Student: How does a binder grip a surface where charged side chains, greasy patches and exposed backbone lie side by side? That is the problem posed by this site on large ribosomal subunit protein eL18, from an unclassified Candidatus Altiarchaeales archaeon.

The target sequence is: MPRTHEYEDPTRLRLIEELKEAARKNNAKIWRAIAKELSRSRKNRCSVNIWKINRYTSKGDVVVVPGKLLGDGTLDHKVEIAAFRFTESAKKKIEAAGGCVRTIPELVKKNPKGSNVIIMG

The starting nanobody is: EVQLVESGGGLVQPGGSLRLSCAASGFQDIFYYGIGWVRRAPGKGEELVAYIYPVVDITWYADSVKGRFTISADISKNTAYLQMNSLRVEDTAVYYCARIIGSPRHFRDADYWGQGTLVTVSS

Structure prediction before any mutation:
């Protein structure tokens, strides 16, 4: 029996389950919130541009985008950013500002409790 | 779409108490970001008095209200509260609920604001 009507991106599904487990293991509601955002229907999923990061963060902030980070805008301070996906333009702008990019699992490993992490959606 | 509605303002004597409510309508994700209470007294600028972000277990209070004000949230009701005790004349202001994207230092750039509720503390 085909399951095409139940199909989702396997990478997204694995990440959602990993985040739910991390939230439970670490008593960290942030990972469950991110899993919820990743689980939304395609039309309601977040997509964030660099200008929003620039406007709402300060130097040295740690940010998670539970979706795609796009390259529109400028970034004038360093930030550490984890996202589900980055465009190449977004990566370059983050690195040019002195920041770094991570996968969401990498951020969870480094900061299992999610202390001082900003969700940007 | 998130819409924030404040309630609970009014006239109270010094030493009295009020409880402000900030209810989100339409969605169960008010706490996707943090919620702050911002006040504006006549002739003065905006002051963030309290902030709560339950997702990462953060609360914060301005020094002017520490020990007197308590912010809390009821996730099931999509509502944040500000319990204001030991009120003083200088607490007189319009109190706004705001959903604050990112750091609370950026509260002026909040993405949703309520219309405000007036608190008057009069001797």

Tutor: All structures and binding outcomes here are computed predictions, not measurements. Numbering runs sequentially along each chain, without an antibody scheme. Initially, the binder's CDR1 loop lays Tyr32 against target Glu37 and Ile119, while CDR2's Val55 and Val56 cover target Ile30. In CDR3, Ile101, His106 and Asp109 gather around target Tyr56. Each mutant is compared with its parent, the best design so far.

Student: Does binding go down with Tyr33Ser and Ser103Gly?

Tutor: Yes, predicted binding goes down, so the parent stays. Its Tyr33, in CDR1, hydrogen-bonds to the backbone of target Gly121, and Ser103, in CDR3, grazes target Tyr56, Asp61 and Ile118. The mutant cannot be placed reliably. Serine may be too short to replace tyrosine, and glycine may loosen the loop, but their effects are not separated.

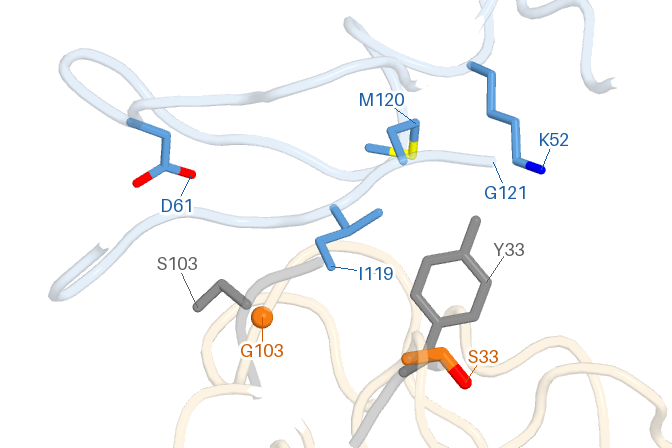
Tyr33Ser and Ser103Gly, with old side chains gray, new ones orange, and target residues including Asp61 and Gly121 blue. Each close-up shows one of several predicted models, with close polar atoms joined by dashes; the text follows the consensus of the predictions, so the two can differ.

Student: Would Tyr53Leu bind better or worse than the parent?

Tutor: Worse, by prediction, and it is dropped. Tyr53 in CDR2 only brushes target Val117 and Ile119, yet leucine leaves the binding geometry uncertain. Such light contacts do not explain the loss, though the ring or its hydroxyl may matter.

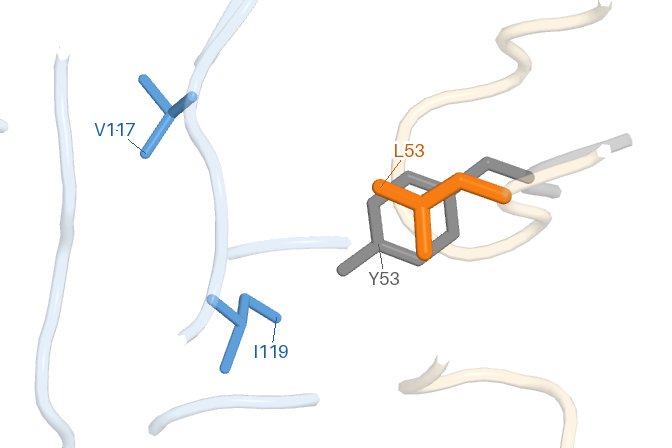
Tyr53Leu beside target Val117 and Ile119.

Student: What happens to affinity with Ile30Asp, Ile58Arg, Ser103Leu and Phe107Trp?

Tutor: Predicted affinity rises greatly, and this becomes the parent. In CDR2, Arg58 hydrogen-bonds to the backbone of target Gly114 and Val117, where isoleucine had no lasting contact; arginine's long reach and donor groups suit exposed carbonyls. Leu103 rests against target Asn116 and Ile118. Binder positions 30 and 107 have no stable partner before or after.

The binder also shifts. Tyr32 and His106 gain hydrogen bonds to target Glu37 and Asp61 respectively, while Tyr33 loses its bond and Val55 its packing. No single mutation can take the credit.

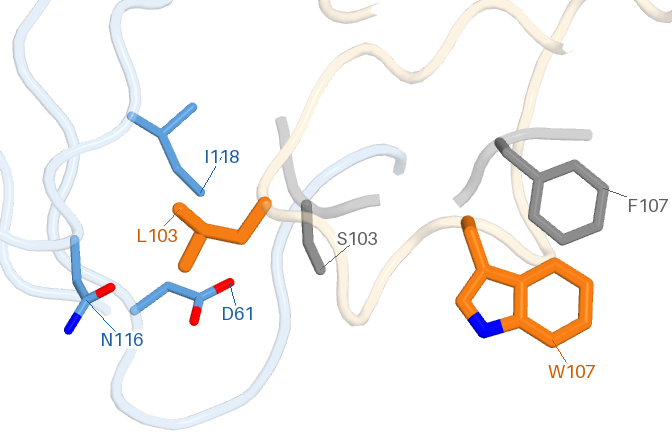
Ser103Leu and Phe107Trp with target Asp61, Asn116 and Ile118.

Student: Do Tyr32Thr, Tyr53Ala, Val56Pro and Gly102Leu leave affinity intact?

Tutor: No, computed affinity drops steeply, and the parent stays. Its Tyr32 bonds to target Glu37 and lies against Pro66, Ile119 and Gly121, while its Val56 covers target Lys29 and Ile30. Binder Tyr53 and Gly102 make only glancing contacts. No dependable arrangement emerges for the mutant, perhaps because it loses two rings while altering backbone freedom in two loops.

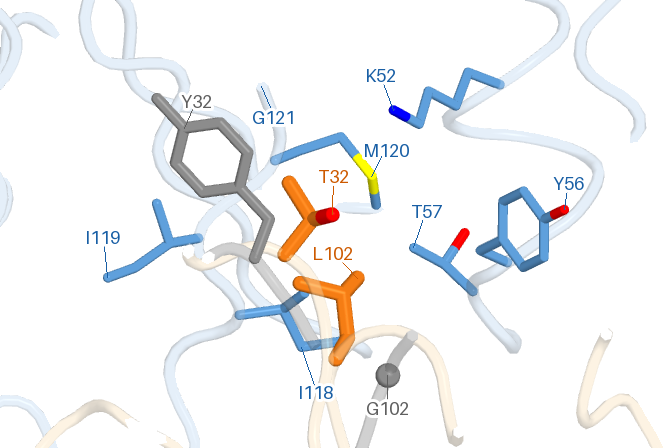
Tyr32Thr and Gly102Leu laid onto the parent's pose, near target Tyr56, Ile118 and Ile119.

Student: How does Ile101Pro with His106Asp compare with the parent?

Tutor: It falls far short in predicted affinity and is discarded. In the parent, Ile101 nestles against target Tyr56 and Met120, and His106 hydrogen-bonds to target Asp61. The mutant's placement is uncertain, but an aspartate facing Asp61 would plausibly be repelled.

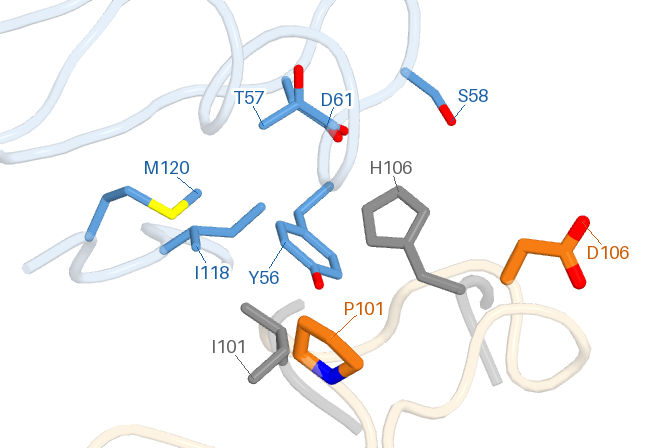
His106Asp and Ile101Pro laid onto the parent's pose, near target Tyr56, Asp61 and Met120.

Student: Does Ile101Pro alone leave binding intact?

Tutor: No, it impairs modelled binding, so isoleucine stays. Proline still meets target Tyr56 but loses Met120, suggesting that this hydrophobic patch needs isoleucine's reach. The loss is smaller than for the pair, so His106Asp probably adds harm of its own.

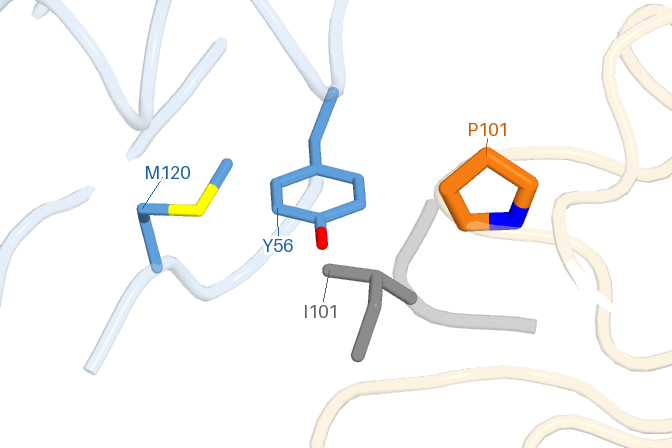
Ile101Pro beside target Tyr56 and Met120.

Student: Does binding go down with Phe31Tyr, Val55Glu, Ile101Trp and Arg105Tyr?

Tutor: Yes, predicted binding goes down sharply, and none is kept. In the parent, Phe31 in CDR1 leans on target Ala33 and Glu37, Val55 skims that alanine, and Arg105 in CDR3 forms a salt bridge with target Asp61. The mutant has no trustworthy fit. Tyrosine cannot supply that positive charge, and tryptophan may crowd the patch that Ile101 occupies, but neither effect is isolated.

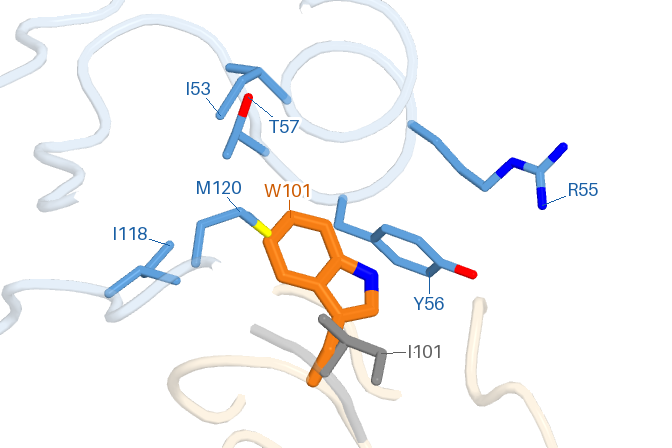
Ile101Trp laid onto the parent's pose, near target Tyr56, Ile118 and Met120.

Student: Would Phe31Lys with Asp111Leu bind better or worse?

Tutor: Far worse in the prediction, so the parent remains. Lysine replaces the ring lying on target Ala33 and Glu37, and leucine replaces a CDR3 acid that just reaches target Tyr56. Losing the aromatic packing may be costly, though the new contacts are too uncertain to tell.

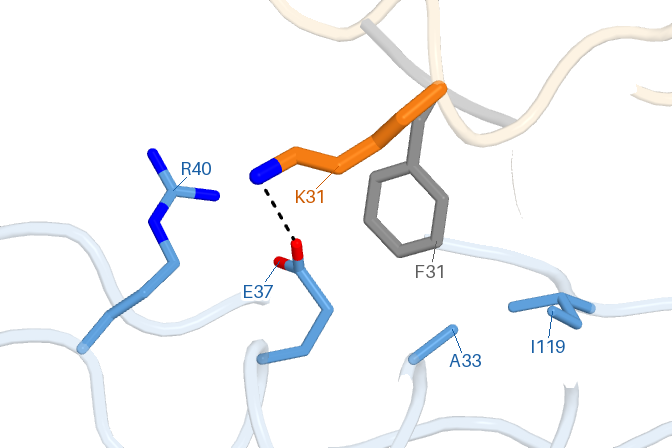
Phe31Lys with target Ala33, Glu37, Arg40 and Ile119.

Student: What happens to affinity when Tyr32Gln and Arg105Lys are introduced?

Tutor: Computed affinity rises, and both are carried forward. Gln32 only grazes target Glu37, giving up tyrosine's hydrogen bond and broad packing, while Lys105 preserves the salt bridge to target Asp61. Binder Asp30 gains a salt bridge with target Lys36, which may help offset the lost ring.

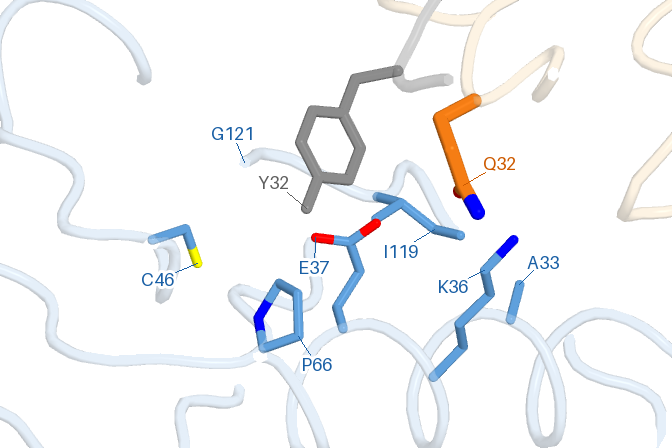
Tyr32Gln among target Lys36, Glu37, Pro66 and Ile119.

Student: Does reverting with Lys105Arg leave affinity intact?

Tutor: No, predicted affinity drops heavily, so lysine stays. Both residues pair with target Asp61, but with arginine the binder shifts and its Asp57, in CDR2, loses contact with target Lys29. Equal charges are apparently not interchangeable here, although the contacts hardly explain so large a loss.

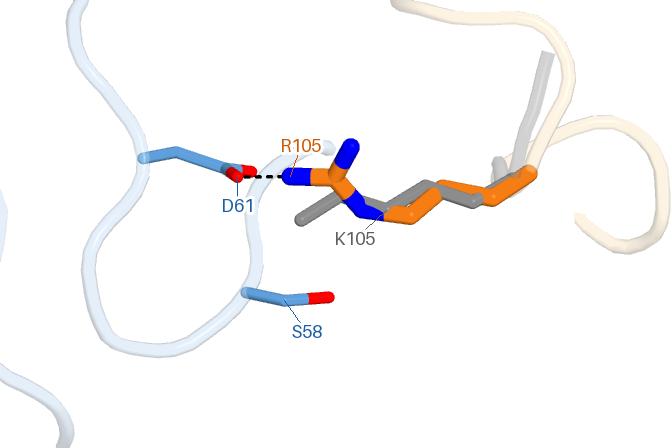
Lys105Arg beside target Ser58 and Asp61.

Student: How does Gln32Ile compare with the parent?

Tutor: It falls short in modelled affinity and is set aside. Isoleucine makes fuller contact than glutamine, settling against target Glu37 and Ile119. However, binder Asp30 loses its salt bridge, and Arg58 its bonds to the target backbone. Local packing seems to come at the expense of polar contacts elsewhere.

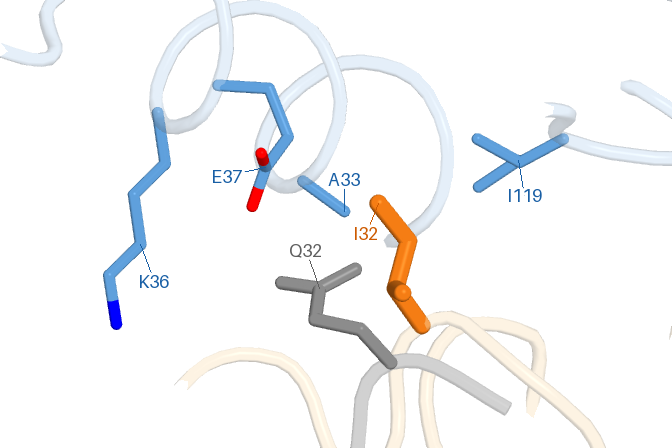
Gln32Ile with target Lys36, Glu37 and Ile119.

Student: Do Arg58Asn and His106Asn leave binding intact?

Tutor: No, they severely impair predicted binding, and the parent stands. Its Arg58 bonds to the backbone of target Gly114 and Val117, while its His106 sits against target Thr57 and Ser58 and bonds to Asp61. The mutant finds no convincing position. Asparagine can form hydrogen bonds too, but may lack the reach for these.

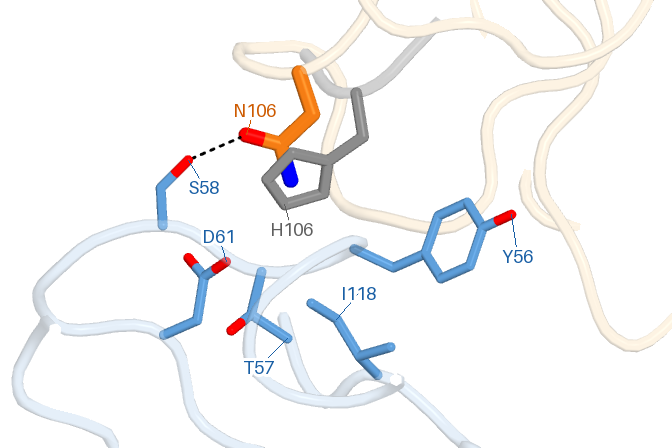
His106Asn near target Thr57, Ser58 and Asp61.

Student: Does binding go down when Gln32Tyr and Ile101Gly accompany Arg58Asn and His106Asn?

Tutor: Yes, computed binding goes far down, and all are dropped. Tyr32 regains its bond to target Glu37 and much of its packing, but Asn58 has no stable partner, Gly101 scarcely reaches target Tyr56 and Met120, and Asn106 bonds to target Ser58 instead of Asp61.

The binder shifts, gaining hydrogen bonds through Tyr53 and Asp111 but losing Asp57's packing and the salt bridges to target Lys36 and Arg55. The new bonds apparently cannot compensate.

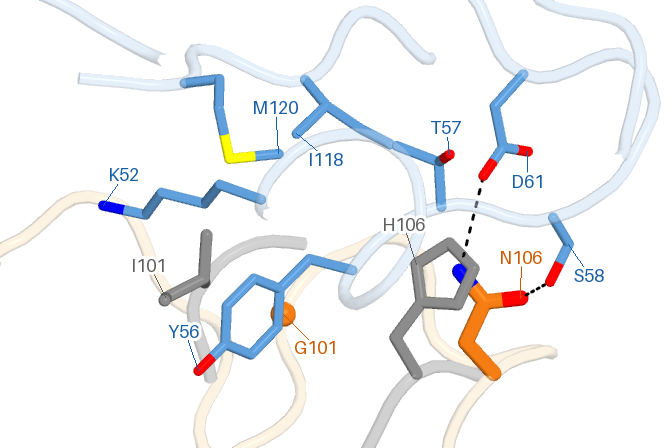
His106Asn and Ile101Gly with target Tyr56, Ser58, Asp61 and Met120.

Student: Would Arg58Asn, Ile100Leu, Leu103Val and His106Asn together bind better or worse?

Tutor: Much worse, by prediction, leaving the parent unchanged. Its Ile100, in CDR3, has no persistent target contact, whereas its Leu103 covers target Asn116 and Ile118. The mutant's contacts are unresolved. Every mutant carrying both asparagines fares badly, which casts suspicion on that pair without singling out either.

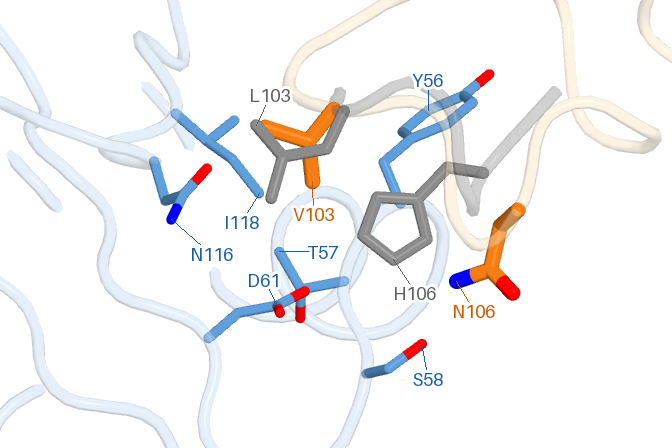
His106Asn and Leu103Val laid onto the parent's pose, near target Asp61, Asn116 and Ile118.

Student: What happens to affinity with Leu103Ser?

Tutor: Predicted affinity rises, making this the parent. Leucine's packing on target Asn116 and Ile118 gives way to a hydrogen bond between the backbones of Ser103 and target Tyr56. As the binder shifts, its Tyr53 meets target Ile118 and bonds to the backbone of Ile119, and its Val55 reaches target Lys29.

Binder Asp57 loses its packing, Arg58 its bond to target Gly114, and Lys105 its salt bridge. The smaller side chain may let the loop settle differently. Leucine arrived in a much improved mutant, but that never showed it to be the best residue here.

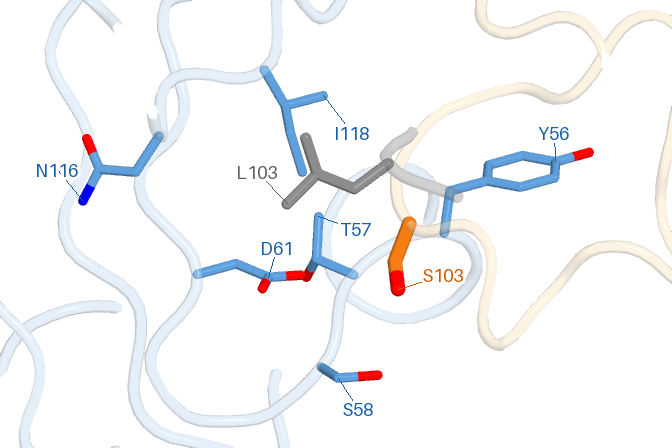
Leu103Ser among target Tyr56, Asn116 and Ile118.

Student: Do Asp29Tyr and Ser103Met leave affinity intact?

Tutor: No, modelled affinity drops greatly, and neither is kept. In CDR1, Asp29's salt bridge to target Lys36 disappears, and tyrosine finds no lasting partner. Met103 touches target Ile118 but lacks the backbone bond to Tyr56. Binder Phe31 gains packing, yet Gln32 loses a hydrogen bond to target Glu37, and Val55 and framework Ile75 leave target Lys29. Either mutation could be responsible.

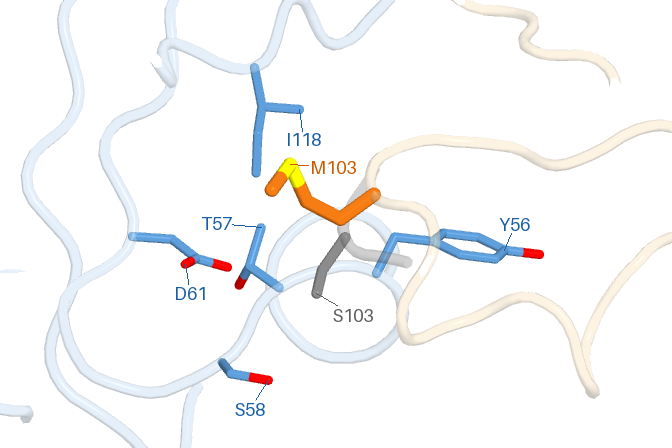
Ser103Met with target Tyr56, Asp61 and Ile118.

Student: Which design ranks highest overall?

Tutor: The Leu103Ser mutant, which has a confidently modelled interface and is predicted to bind far better than the start. It differs from the start by Ile30Asp, Tyr32Gln, Ile58Arg, Arg105Lys and Phe107Trp.

Its sequence is: EVQLVESGGGLVQPGGSLRLSCAASGFQDDFQYGIGWVRRAPGKGEELVAYIYPVVDRTWYADSVKGRFTISADISKNTAYLQMNSLRVEDTAVYYCARIIGSPKHWRDADYWGQGTLVTVSS

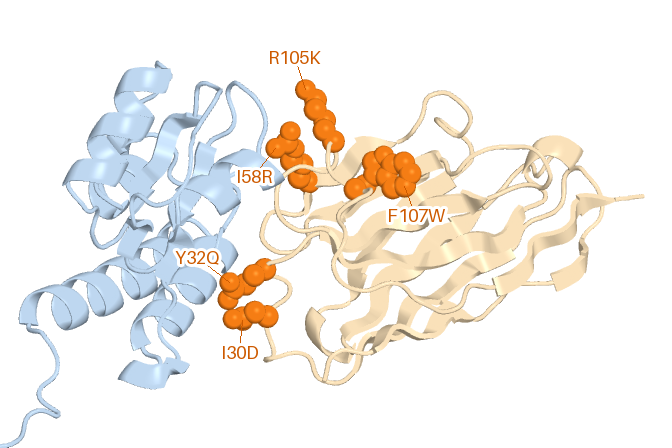
The whole final complex, with the target pale blue, the binder pale orange, and side chains that differ from the start as orange spheres.

Student: So what does this target want from a binder?

Tutor: The predictions favor acids facing its positive charges: binder Asp29 and Asp30 at target Lys36, Asp57 at target Lys29, and Asp109 at target Arg55. They favor hydrophobic packing alongside, with Ile101 spanning target Tyr56 and Met120, Val55 and Val56 covering target Ile30, and aromatic Tyr53 on target Ile118.

Hydrogen bonds complete the fit, from Gln32 to target Glu37, from small Ser103 to the backbone of target Tyr56, and from His106 to target Ser58 and the neighboring backbone. Lysine is preferred to arginine at binder position 105, for unclear reasons.

The predictions disfavor proline at binder position 101, leucine at 53, isoleucine at 32, bulk at 103 in the final setting, and paired asparagines at 58 and 106. They also caution against adding local packing when it costs polar contacts elsewhere.